The patch of the bacterial YcfA-like protein covered by this binder ran from a helix across neighboring strands and loops. It was rich in positively charged side chains, with a few hydrophobic ones among them. The binder was an 80-residue, three-helix minibinder.

Target sequence: MHRLNKIQKILKTYKLQVVNTKKGKHPFKVKGIILGTTRHHTYPLKVHGKNPEISKSYLNGIIEEFNLPGNAFTT

Starting binder: MSEEERAEELLERATEEFWNLLDELSEEEMREVAPEVMAVIDRILNAEELSAEAKVELARAVGRFVRRIRAARRRRRRAQ

From the binder's first helix, W19, L22 and D23 gathered around target H40, with W19 also reaching Q17, K31 and G32. The second helix stretched from target T38 and R39, past I33, to K15 and K12.

All structures and binding outcomes here were predicted by computer, not measured. Each mutant was made from the best design so far, called the template, and mutations always refer to the binder.

## Mutant 1: L45R

L45, on the second helix, lay against target K12, K15, L16 and Q17. In predicted binding, L45R versus the template went heavily to the template. No reliable bound arrangement emerged. Arginine probably fitted poorly because it brought positive charge between two lysines, whose hydrocarbon stems can suit a leucine.

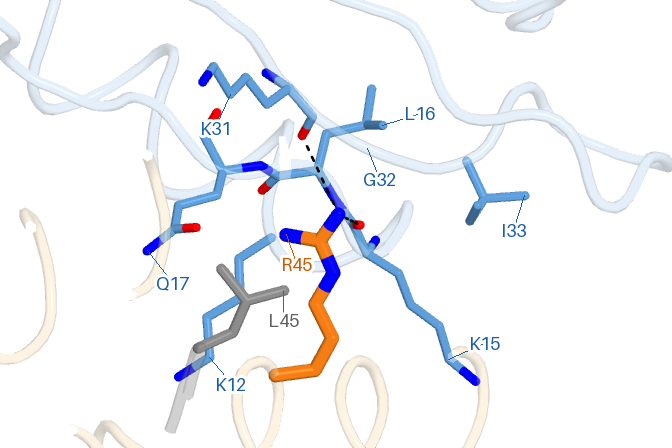
L45R near target K12, K15, L16 and Q17, with the old side chain gray, the new one orange and target residues blue. Only one of the repeated predictions is pictured each time, with dashes for its possible hydrogen bonds; the text follows the consensus of the predictions, so the two can differ.

## Mutant 2: D23E and A72E

D23 hydrogen-bonded to target H40, while A72, on the third helix, had no lasting target contact. When both became glutamate, predicted binding improved, making this the new template.

E23 formed a salt bridge with target K31 and rested against H40, and binder W19 gained packing against target Q17. E72 stayed out of contact. Glutamate's extra reach at position 23 is the likelier explanation, though neither mutation was tested alone.

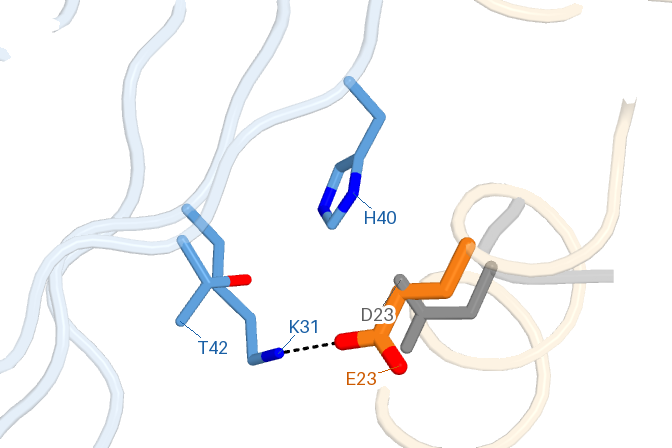
D23E with target K31, H40 and T42.

## Mutant 3: R31Q and L45G

On the second helix, R31 leaned on target T38, and L45 supplemented its packing with a backbone hydrogen bond to target K12. The binder with both mutations was predicted to underperform the template badly and could not be placed with confidence. Glycine removes the side chain and tends to loosen helices, but R31Q may have contributed.

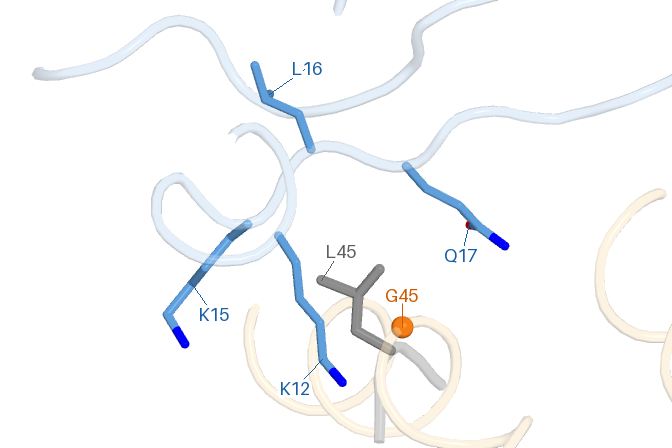
L45G with target K12, K15, L16 and Q17.

## Mutant 4: M30A and R31E

M30, early in the second helix, touched target I33 and T38, and R31 also met T38. With both replaced, binding was expected to fall far below the template's. The binder's position became uncertain, perhaps because two adjacent supports for the T38 loop changed at once.

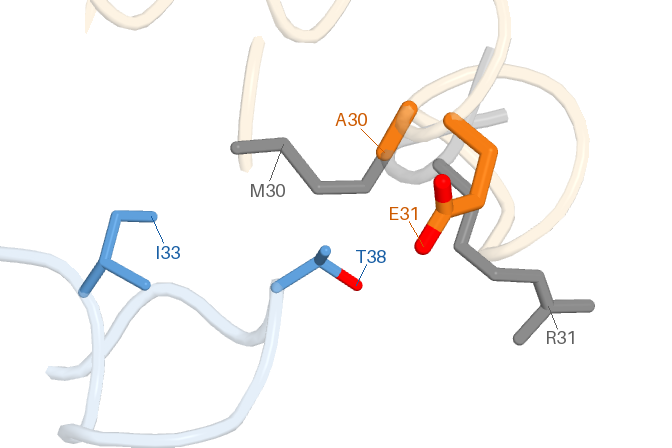
M30A and R31E with target I33 and T38.

## Mutant 5: E12L, R31E and D42M

E12, on the first helix, and D42, on the second, formed salt bridges with target K22 and K15 respectively, while R31 touched T38. Against this mutant, the template held a large predicted advantage. No trustworthy complex formed. Removing two acidic partners of target lysines is a plausible cause.

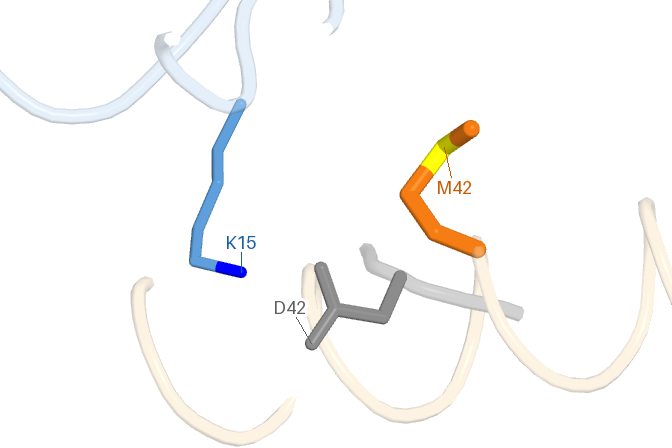
D42M beside target K15, with the mutant overlaid on the template's pose.

## Mutant 6: E12P, L22F and D42S

E12 and D42 paired with those same lysines, and L22 rested on target H40. When these three mutations entered the template, modelled binding declined sharply, leaving no dependable pose. Lost salt bridges, a helix-disrupting proline and a bulky ring beside H40 could each have mattered.

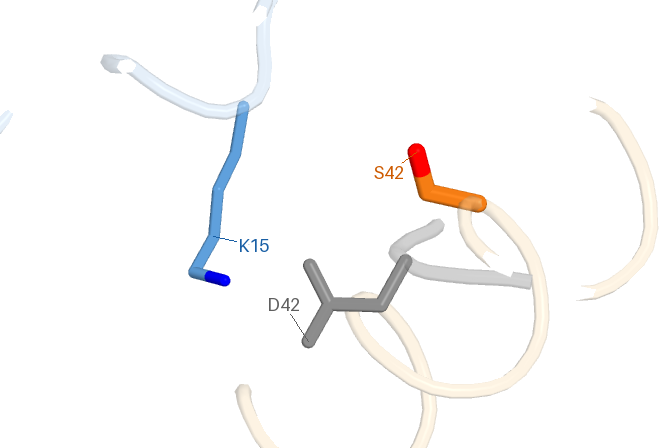
D42S beside target K15, with the mutant overlaid on the template's pose.

## Mutant 7: R31E

This mutation reversed the charge of R31, the neighbor of target T38. The binder with R31E roughly matched the template in predicted binding and was not kept. Glutamate still lay against T38, suggesting that this contact depended little on charge. R31E alone therefore did not explain mutants 4 and 5.

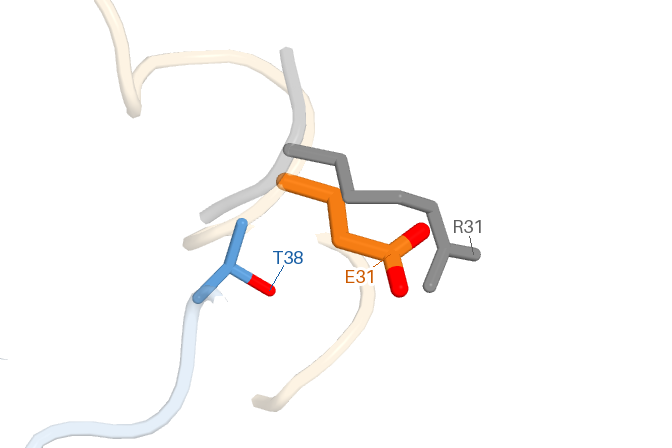
R31E beside target T38.

## Mutant 8: L45H

Histidine replaced the leucine nestled among target K12, K15, L16 and Q17. Binding was expected to drop steeply relative to the template, and no clear docking position remained. A flat, polar ring apparently could not stand in for leucine's branched hydrocarbon.

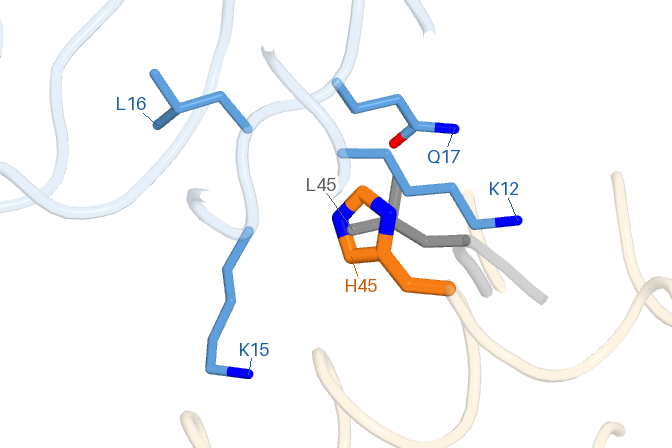
L45H with target K12, K15, L16 and Q17.

## Mutant 9: L22A, E23D and L45I

L22 and E23 both touched target H40, E23 also paired with target K31, and L45 occupied its site by K12 and K15. The computed comparison strongly favored the template.

The binder shifted. A22 kept its H40 contact and D23 its salt bridge, but I45 reached only K12. The first helix gained contacts with target Q17 and V19, while binder E12, W19 and M30 lost touch with target K22, H40 and I33 respectively. Isoleucine branches closer to the backbone and may have fitted poorly, although all three mutations could have contributed.

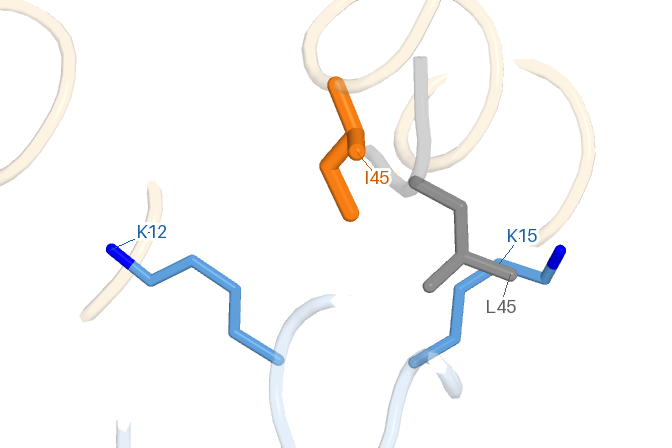
L45I near target K12 and K15, with the template overlaid on the mutant's pose.

## Mutant 10: E12K, L22F and L45I

E12 paired with target K22, L22 met H40, and L45 sat by K12 and K15. Once all three were changed, predicted binding fell markedly, with no convincing placement. Lysine facing lysine, or altered shapes at two packing sites, might have been responsible.

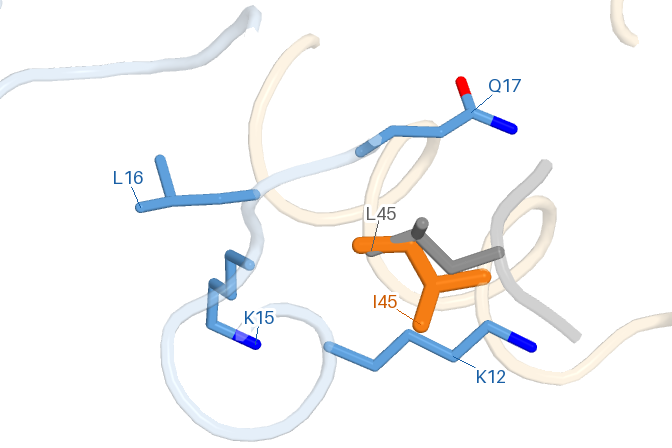
L45I with target K12, K15, L16 and Q17.

## Mutant 11: V33H

V33, on the binder's second helix, made no persistent contact with the target. The binder with V33H was predicted to perform about as well as the template, which stayed in place. Histidine found no steady partner either, probably explaining the tie.

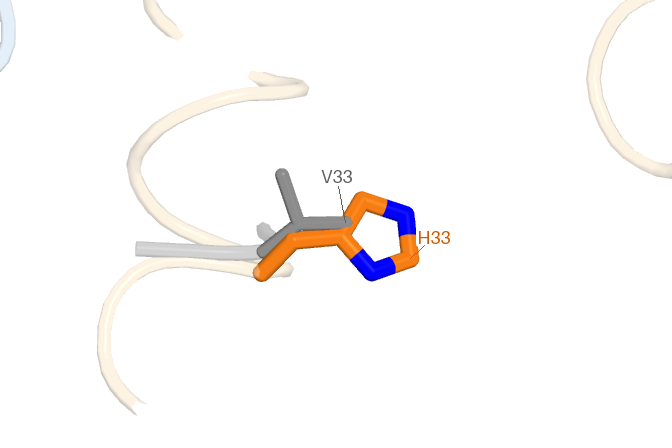
V33H, with no target residue near enough to show.

## Mutant 12: I41V, I44E and L45F

Along the second helix, I41 pressed on target K15, I44 grazed Q17, and L45 contacted both. With this trio mutated, binding was expected to decrease greatly. The complex was too uncertain to read. Phenylalanine may have been too bulky, but its effect cannot be separated from the smaller valine or the new charge.

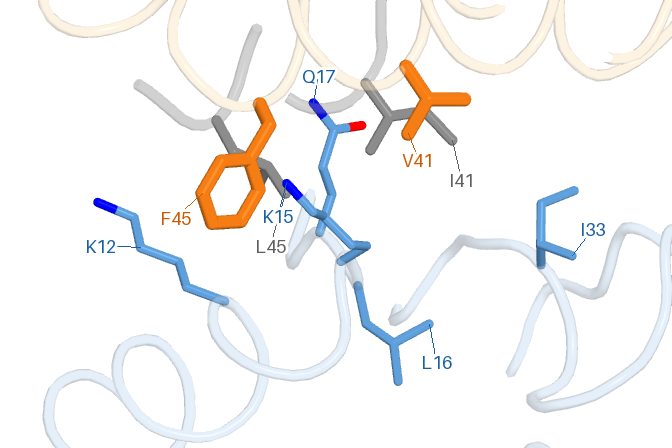
L45F and I41V with target K12, K15, L16, Q17 and I33.

## Mutant 13: E23M, I44K and L45P

E23 bridged to target K31, I44 brushed Q17, and L45 hydrogen-bonded to K12. Mutant versus template was a lopsided prediction in the template's favor, with no credible pose for the mutant. Proline likely distorted the helix, while the other mutations made the binder more positive against a lysine-rich surface.

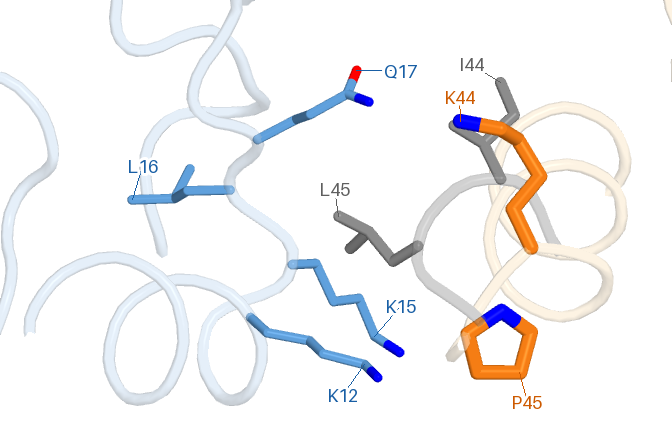
L45P and I44K near target K12, K15, L16 and Q17, overlaid on the template's pose.

## Mutant 14: L22V

L22 lay against target H40. When the smaller valine was introduced, predicted binding improved, and this mutant became the template.

V22 still touched H40, while binder W19 lost its packing against target Q17 and H40. These contacts do not explain the gain, though a compact hydrophobic side chain may have fitted more comfortably.

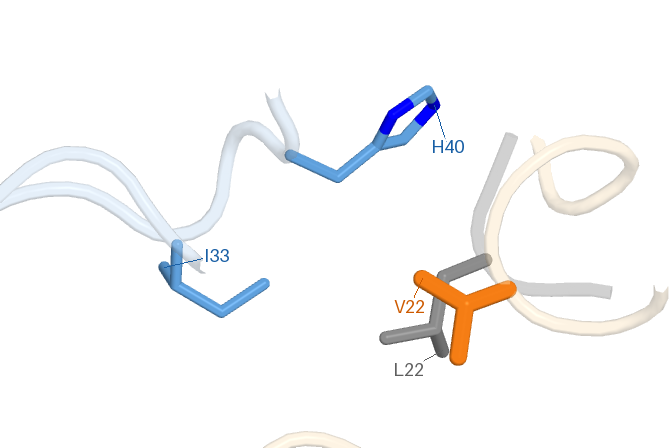
L22V with target I33 and H40.

## Mutant 15: I41E, I44V and L45R

I41 and L45 both lay against target K15, and I44 skimmed Q17. The binder with these mutations fell far short of the template in predicted binding and had no well-defined pose. Two hydrophobic contacts had become charged, and L45R may have been enough, given its earlier result alone.

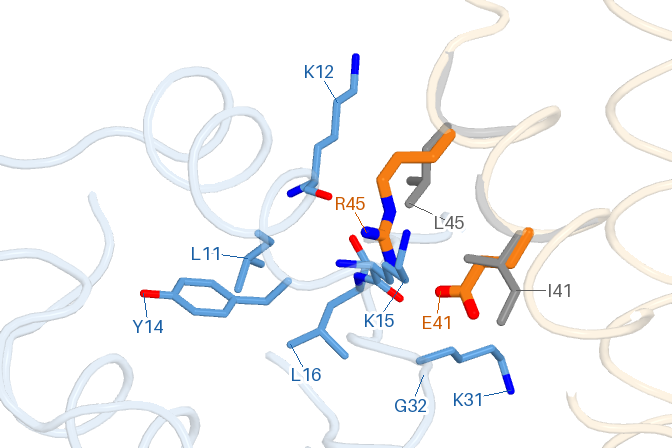
L45R and I41E near target K12, K15 and L16, overlaid on the template's pose.

## Mutant 16: M30A

M30 spanned target I33 and T38. With alanine there, binding was expected to stay about level, and the template was retained.

A30 only grazed T38, and binder E27 stopped packing against target R39. Methionine thus seemed dispensable here. M30A and R31E were each tolerated alone but costly together in mutant 4, hinting that the two positions backed each other up, although the template had since changed.

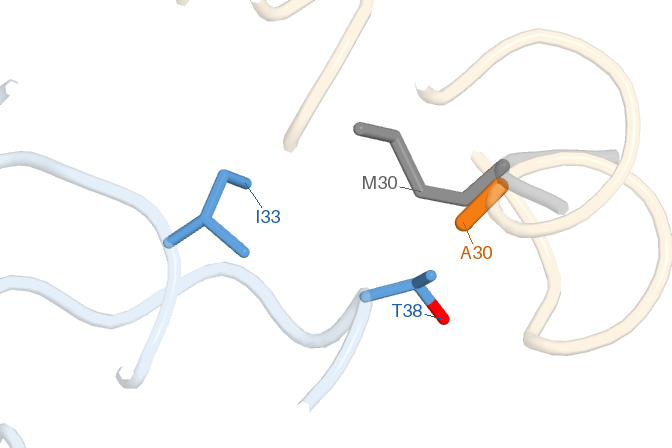
M30A with target I33 and T38.

## Mutant 17: E12D, R31Y and I44V

E12 formed a salt bridge with target K22, while R31 and I44 made only glancing contact with T38 and Q17 respectively. Between mutant and template, the predicted advantage went to the template.

Y31 and V44 remained marginal contacts, and the shorter D12 no longer held K22. That loss may have contributed, but so might valine's weaker preference for helices.

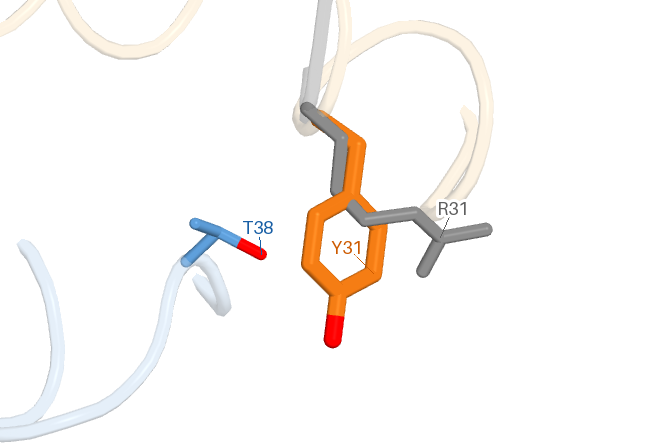
R31Y beside target T38.

## Mutant 18: R31E, R43A and L50G

R31 lightly touched target T38, whereas R43, on the second helix, and L50, in the following loop, had no regular target partner. When the three mutations were introduced, computed binding improved, and all were carried forward.

E31 settled against T38, binder E48 gained a hydrogen bond to target Q17, and binder E27 lost its packing on target R39. Removing two arginines and adding a glutamate plausibly suited the positive surface, and glycine may have let the helix end adjust. No single mutation can take the credit, and R31E alone had earlier tied.

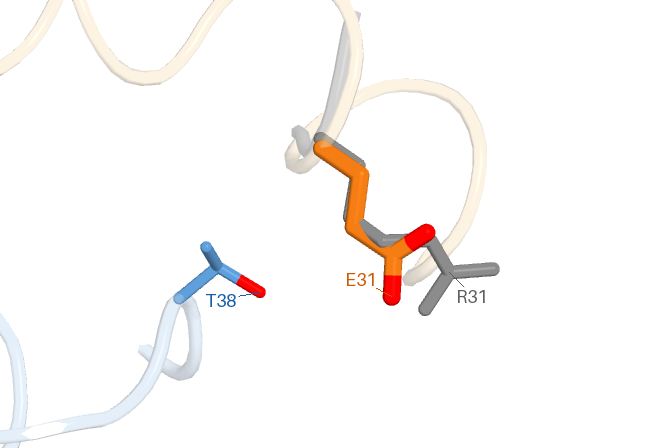
R31E with target T38.

## Mutant 19: M30T and M38Y

M30 contacted target I33 and T38, and M38, midway along the second helix, lay against K15 and I33. With both methionines replaced, binding was expected to decrease substantially, so the template stood.

T30 kept only T38, while Y38 retained both partners. Binder D42 and L45 lost packing against target K15 and L16 respectively, although binder E12 and E27 regained contacts with target K22 and R39. The rigid tyrosine may have nudged the helix away, but neither mutation was isolated.

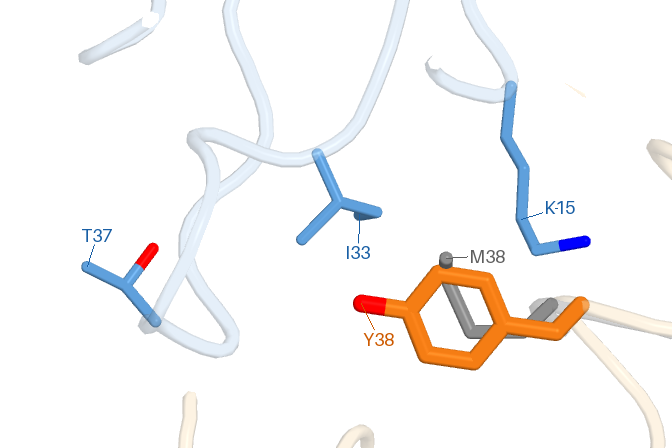
M38Y with target K15, I33 and T37.

## The final design

The best design was mutant 18, carrying L22V, D23E, R31E, R43A, L50G and A72E. It was predicted to bind far better than the starting binder, with a confidently modelled interface.

Final binder: MSEEERAEELLERATEEFWNLVEELSEEEMEEVAPEVMAVIDAILNAEEGSAEAKVELARAVGRFVRRIRAERRRRRRAQ

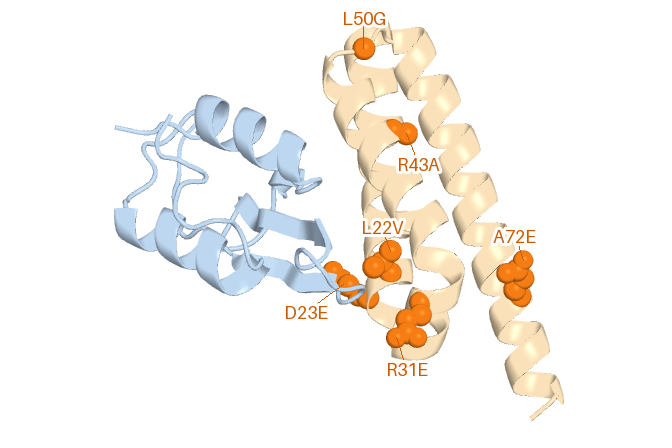
The final complex, with the target pale blue, the binder pale orange and side chains changed from the start as orange spheres.

## What this target wants

The predictions favored leucine at binder position 45, against target K12, K15, L16 and Q17. Every mutant that replaced it fared far worse, although only arginine and histidine were tested alone. Hydrophobic M38 and I41 extended that packing along target K15, with M38 also reaching I33.

On the first helix, the favored design placed W19 over target K31 and G32 with a hydrogen bond to Q17, a compact valine at 22 against H40, and a glutamate at 23 paired with K31. W19 was never varied, so its importance is inferred from contacts. Near target T38, binder positions 30 and 31 each tolerated a single change.

The predictions also leaned toward acidic residues around the hydrophobic contacts, with binder D42 meeting target K15, and binder E48 and E49 meeting target K12. They argued against positive charge beside those lysines and, less directly, against helix-breaking residues within the helices, new bulky rings at packing sites, and disturbing several neighboring contacts at once.